Side-chain edits in a nanobody against a Bacteroidota protein

The target was the Regulator of ribonuclease activity B domain-containing protein from Bacteroidota.

Target sequence: MQTDLTQLKSIFIKMNEDGFDTKSSLKWSFYFIDTRKDKLELLFRELKDYNYVIEKFDFNKDDEWVLQVSKIDSLTPEKLHKRNIAFNELADFYDAKLYDGWDVEKL

Starting nanobody, numbered sequentially along the chain: QVQLVETGGGLVQPGGSLRLSCTASGFTISDELMNWVRQAPGKGLEWLSRIRGDEKYIKYADSVKGRFTISRDNAKNTLYLQMNSLQPDDTAVYFCARGFPPFADENDGYVSWGQGTQVTVSS

Predicted starting complex, target first:
Amino acid sequence: MQTDLTQLKSIFIKMNEDGFDTKSSLKWSFYFIDTRKDKLELLFRELKDYNYVIEKFDFNKDDEWVLQVSKIDSLTPEKLHKRNIAFNELADFYDAKLYDGWDVEKL
Amino acid sequence: QVQLVETGGGLVQPGGSLRLSCTASGFTISDELMNWVRQAPGKGLEWLSRIRGDEKYIKYADSVKGRFTISRDNAKNTLYLQMNSLQPDDTAVYFCARGFPPFADENDGYVSWGQGTQVTVSS
């Protein structure tokens, strides 16, 4: 996933304008993709001690597994940028196809 | 209580070899993502190598690839770094670390650190 701090700062401004309180705890989701389930299972084991949980783990019609993990967190653009960099590195370490991105929802 | 203790540092001439050890207590090293990192005088942390407990997944920084080898002994709960062809710019304090930075809430992301062991490469 491509990540840019300036772009994230703009996204956070837009989120606050749309009624998200980015200073509060929100439910943040992160998406990993690979053709093999076992690589994504190993990847999730790294996240388990950091209070991530599986939201969804499905095989799609494009012959890919999609792992959605979530955490209740208070993120800033700087923290999310670092998180995106780390998740790209985590996907690369396990030879997963990609870290596909993030979204957020209100509690 | 989680603890990591590095040993095996020392003074070595250029071209020499050292093997560093990191003994873990309070957790099982084979269940964790483990790293070697170093800090040269006046510099920041440099990540060197990473291993997942089943040894199927190993990665090296380009600066040490081909010269350094990460390994472990599960029976001794010990991580190793074999360092060959050492050069003066390998002089640093070497640490083992548990975790994967920076996806934790901590600044560096590593959840556990050792005290470090000094390696000095000098003629």

All structures and binding effects here were computed rather than measured, and may be mistaken.

The first variant, F103L/V111L in the binder's CDR3, registered a rise in predicted affinity and became the incumbent, the design on which further edits were made. Binder L103 kept the phenylalanine's contacts with target L47, Y50 and F87, and traded A86 and a backbone hydrogen bond to R83 for E46 and L90. Binder L111 reached target D49 as well as Y50. Leucine may have suited the largely hydrophobic helical surface, but neither edit was tested alone.

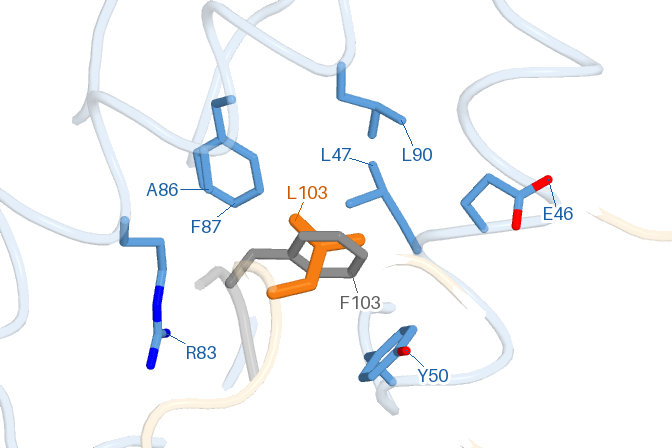
Binder F103L among target E46, L47, Y50, A86, F87 and L90, with the old side chain gray, the new one orange and target residues blue. Each close-up shows one of several predicted models, with close polar atoms joined by dashes; the text counts only contacts that most of the models share.

Y110K in CDR3, compared with the incumbent, was predicted to enhance affinity and was kept. The tyrosine had only grazed target Y50, whereas lysine lay against target D49, where its slimmer shape or positive charge may have helped. Nearby packing also rearranged, and binder F100 gained a backbone hydrogen bond to target E46.

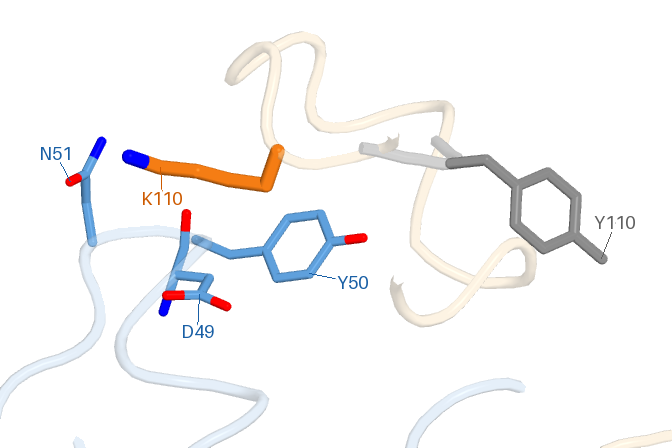
Binder Y110K near target D49, Y50 and N51, with the old binder laid onto the new pose.

Introduced into the binder, R52S/G99L severely compromised predicted affinity. R52 in CDR2 had formed a salt bridge with target E46 and rested on F93 and Y94, while G99 in CDR3 had skimmed target E46 and Y50. The variant could not be placed reliably, so lost charge pairing and crowding by leucine were only possible explanations.

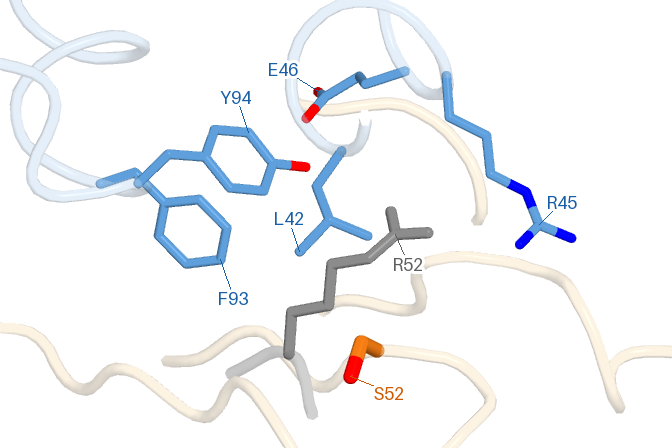
Binder R52S beside target R45, E46, F93 and Y94.

With E32Y/K110R, the binder was expected to hold the target far more loosely. Binder E32 in CDR1 had sat near the like charge of target D49, which binder K110 touched. Removing that repulsion might have seemed helpful, but no dependable pose emerged to explain the result.

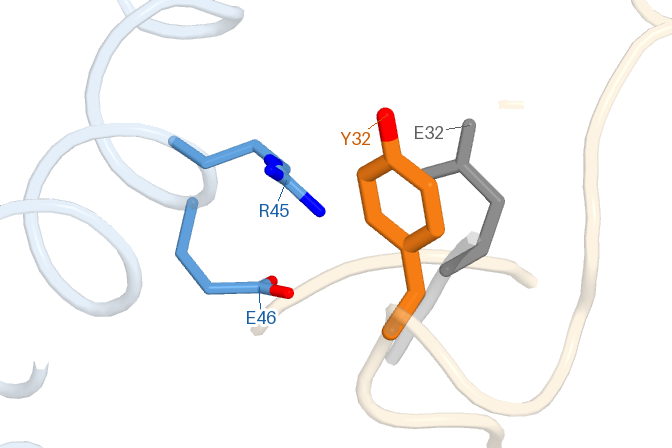
Binder E32Y with target R45 and E46.

For K110V/L111V, predicted affinity went up, and this variant became the incumbent. Binder V110 contacted target D49 and Y50, and the restored V111 settled on Y50. Binder D108 lost its salt bridge to target K71, but binder N107 gained a hydrogen bond to the backbone of target D49 and replaced D108 against Y50. Shorter side chains may have let the loop seat better.

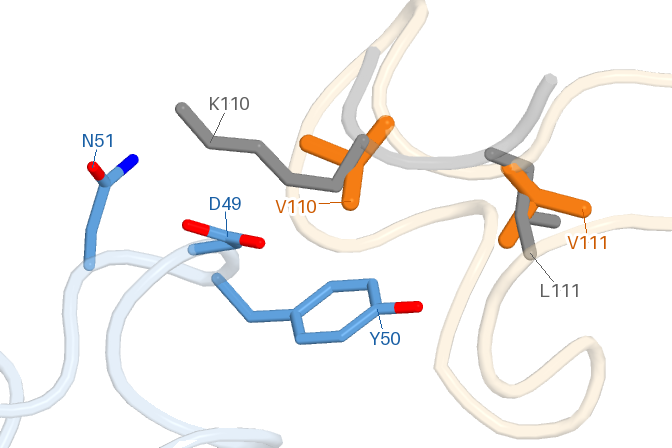
Binder K110V/L111V beside target D49, Y50 and N51.

Relative to the incumbent, V110M was predicted to reduce affinity. Methionine touched target D49 and Y50 just as valine had, so the contacts did not explain the loss, although a preference for a compact residue would fit.

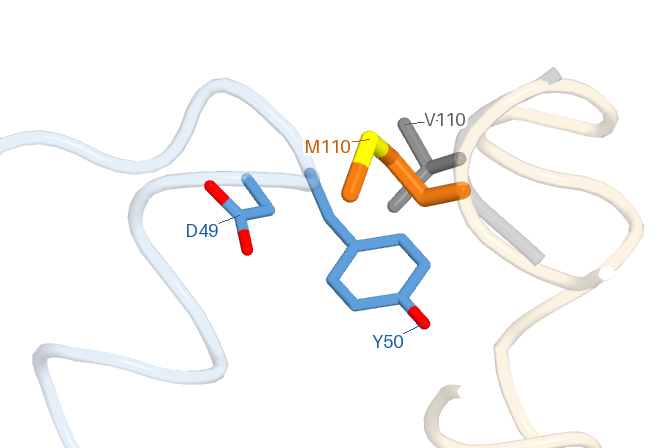
Binder V110M with target D49 and Y50.

Once in the binder, Y57F/N107D gave a poorer computed affinity. F57 in CDR2 retained the tyrosine's packing against target L42, F93 and Y94. Binder D107 lost the hydrogen bond to the target D49 backbone and most of its contact with Y50. Aspartate lacks asparagine's hydrogen-bond donor and brings negative charge toward an acidic residue, making it the likelier cause.

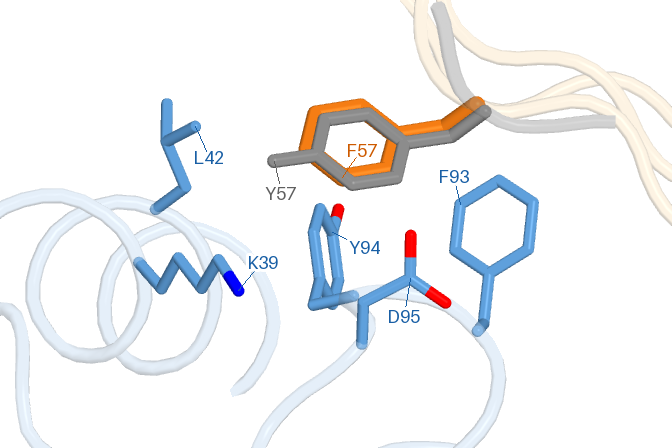
Binder Y57F among target K39, L42, F93, Y94 and D95.

As for L103W, modelled binding was much looser. Binder L103 had nestled against target Y50, A86 and F87, whereas tryptophan lay against target E89 and hydrogen-bonded to it. The pose shifted, separating binder F100 from target Y50 and binder R52 from target Y94. The indole was probably too large for leucine's site.

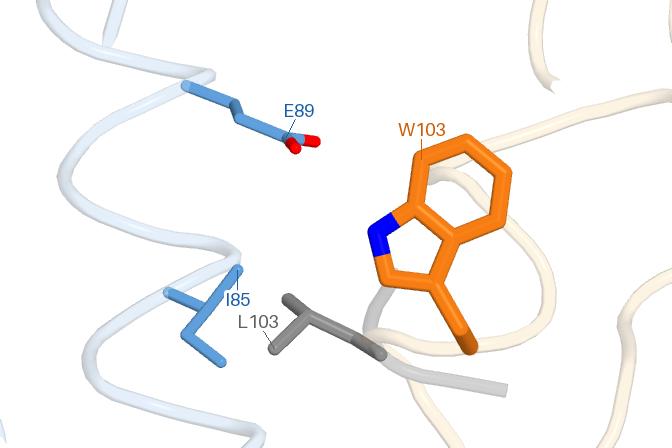
Binder L103W near target I85 and E89, with the old binder laid onto the new pose.

Y57W/V110K registered a fall in predicted affinity. Binder W57 added target K39 and D95 to the tyrosine's contacts, and binder K110 still met target D49 and Y50. However, binder N107 lost its hold on those last two residues. Broader contact in one loop apparently did not offset disturbance in another.

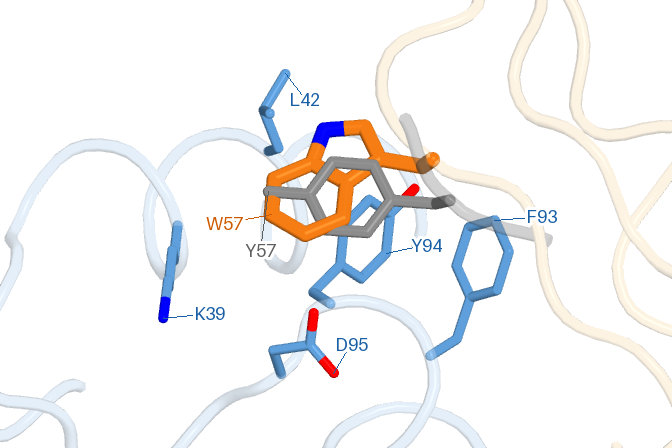
Binder Y57W with target K39, L42, F93, Y94 and D95.

L33S/I58V/V110W, set against the incumbent, was predicted to reduce affinity sharply. In CDR1, leucine's packing against target E46 and F93 gave way to serine's hydrogen bonds with E46 and Y94. Binder V58 lost a faint contact with target F93, and binder W110 left target D49 and only brushed Y50. The pose moved and the salt bridge from binder R52 to target E46 broke, with no single edit identifiable as the cause.

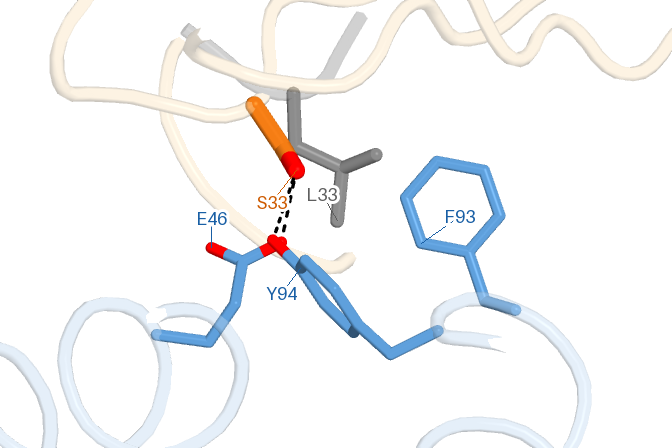
Binder L33S beside target E46, F93 and Y94.

Introduced into CDR2, I58L/K59S compromised predicted affinity. Binder position 58 stayed at the margin of target F93. Binder S59 still touched F93 but could not replace lysine's salt bridge to target D95, which plausibly accounted for the decline.

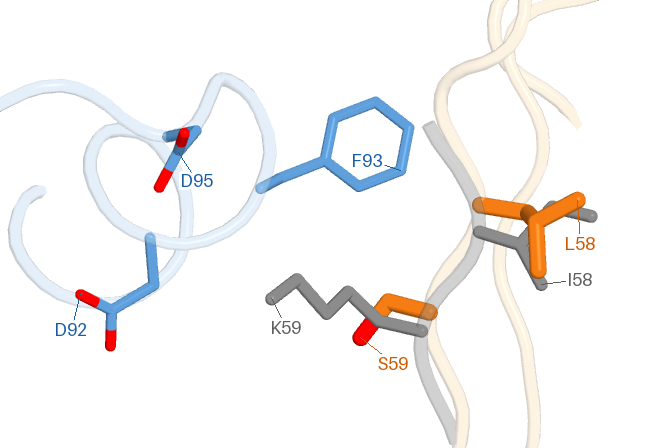
Binder I58L/K59S near target D92, F93 and D95.

With P101L/N107D in CDR3, looser binding was expected. Neither residue at binder position 101 made steady contact with the target. Binder D107 exchanged asparagine's contacts with target D49 and Y50 for a salt bridge to K71, and binder V111 came off target Y50. The new charge pair may not have repaid those losses, or removing proline may have loosened the loop.

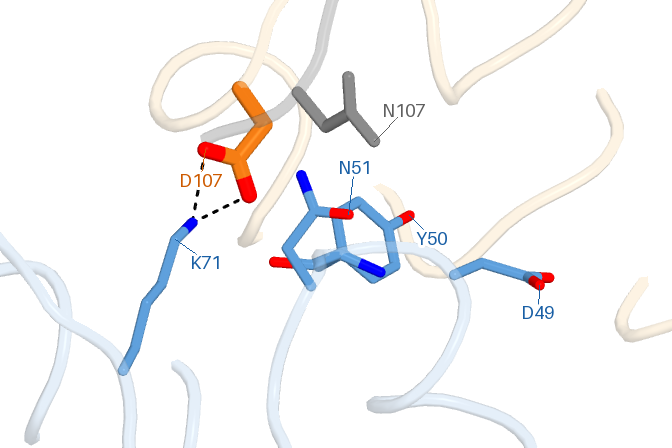
Binder N107D with target D49, Y50, N51 and K71.

For I51L/Y57F/V110A, predicted affinity rose, and all three edits passed into the incumbent. The contacts gave no clear reason: binder L51 in CDR2 remained peripheral to target F93, binder F57 kept target L42, F93 and Y94, and binder A110 kept target D49 and Y50. Alanine fitted the trend toward small residues at 110, though its contribution was not isolated.

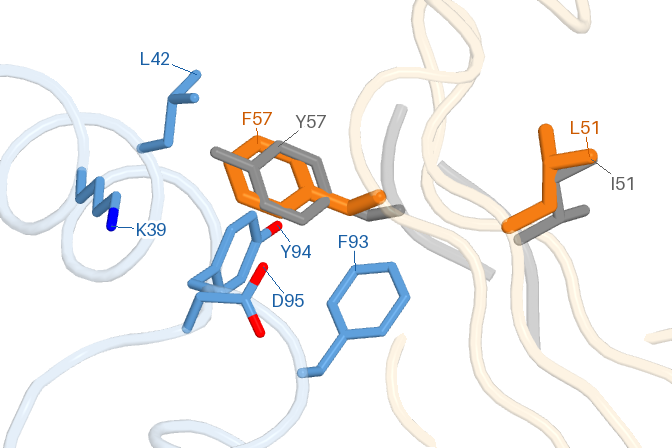
Binder I51L/Y57F near target L42, F93 and Y94.

Compared with this incumbent, L103V/E106T was predicted to weaken binding greatly. The shorter binder V103 kept target Y50 and F87 but no longer reached A86. Binder E106 had made salt bridges to target K71 and R83, a hydrogen bond to Y52 and contact with Y50, none of which threonine retained. Binder F100 also lost target Y50. Either edit could have been costly.

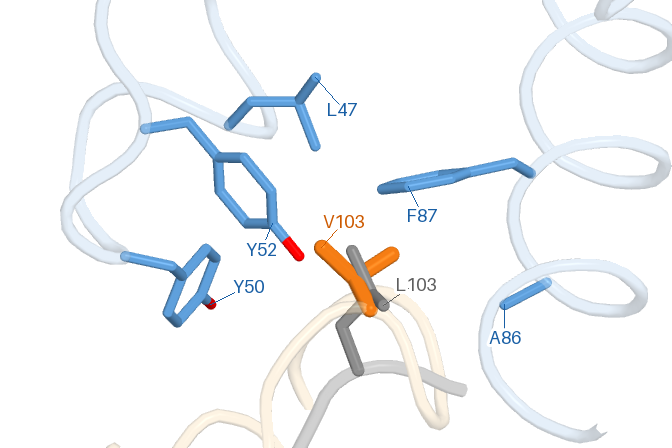
Binder L103V among target L47, Y50, Y52, A86 and F87.

Placed in the binder, I58L/F100I left computed affinity badly impaired. Position 58 again hardly met the target. Binder F100 had spanned target Y50, A86, E89 and L90, but isoleucine kept only the backbone hydrogen bond to Y50, and the pose shifted. The broad aromatic ring probably supplied packing that a smaller, branched side chain could not.

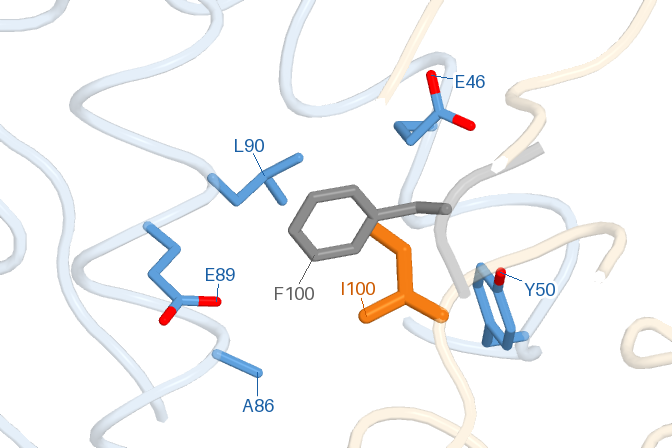
Binder F100I with target E46, Y50, A86, E89 and L90.

In the case of L51I/N107D, modelled binding was looser. Restoring binder I51 left its marginal contact with target F93 unchanged. Binder D107 again lost the hydrogen bond to the target D49 backbone, and merely skirted D49, Y50 and N51. Every variant containing N107D had now fared worse, which suggested that the amide mattered, although the edit was never made alone.

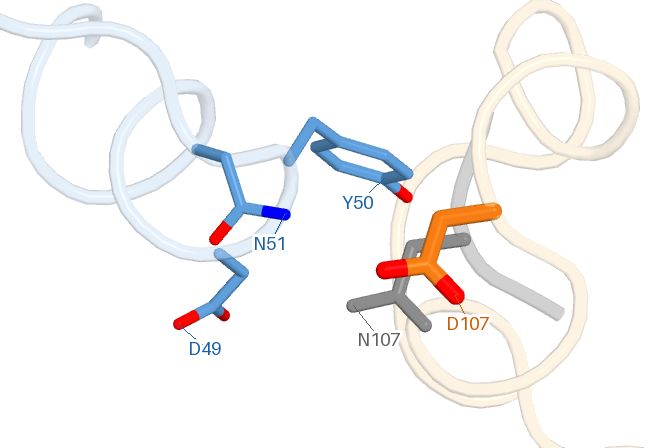
Binder N107D beside target D49, Y50 and N51.

A110I registered a steep fall in predicted affinity. Isoleucine met target D49 and Y50 as alanine had, while binder E106 lost its packing against Y50. That small change hardly explained so large a loss, but extra bulk at 110 may have disturbed how the loop sat.

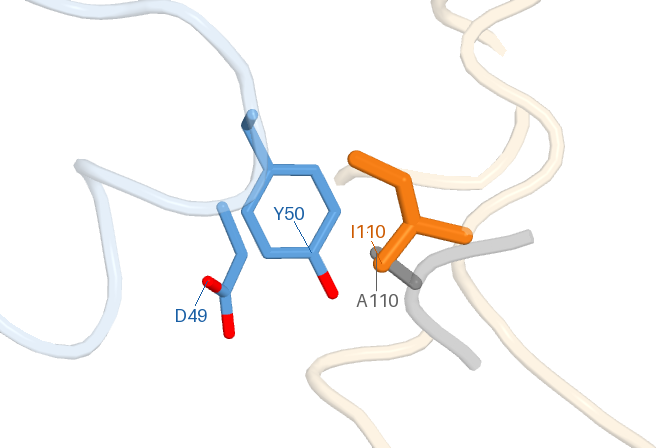
Binder A110I with target D49 and Y50.

The best design overall was therefore the incumbent produced by I51L/Y57F/V110A. It differed from the start by I51L/Y57F/F103L/Y110A, had a confidently modelled interface, and was predicted to bind far better.

Final sequence: QVQLVETGGGLVQPGGSLRLSCTASGFTISDELMNWVRQAPGKGLEWLSRLRGDEKFIKYADSVKGRFTISRDNAKNTLYLQMNSLQPDDTAVYFCARGFPPLADENDGAVSWGQGTQVTVSS

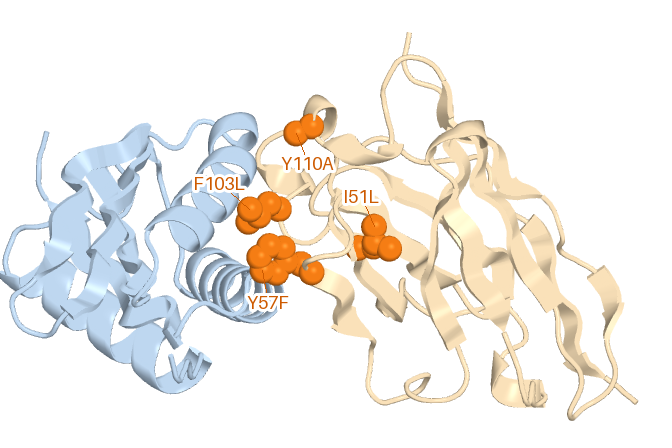
The final complex, with the target pale blue, the binder pale orange and side chains that differ from the start as orange spheres.

Taken together, the predictions favored a binder that covered two hydrophobic patches and paired with the charges around them. At target L42, F93 and Y94, they favored binder L33 and an aromatic residue at 57, with phenylalanine sufficient. Beside these, positive side chains at binder 52 and 59 paired with target E46 and D95.

At target Y50, A86, F87 and L90, the predictions favored a CDR3 with aromatic F100 and medium-sized, aliphatic L103. Acidic binder E106 paired with target K71 and R83, the amide of binder N107 met the target D49 backbone, and compact binder A110 and V111 lay against target Y50. The clearest things to avoid were tryptophan at binder 103 and added bulk at 110. Combined edits also argued against aspartate at 107, smaller residues than F100 and L103, and removing the charges at 52, 59 or 106.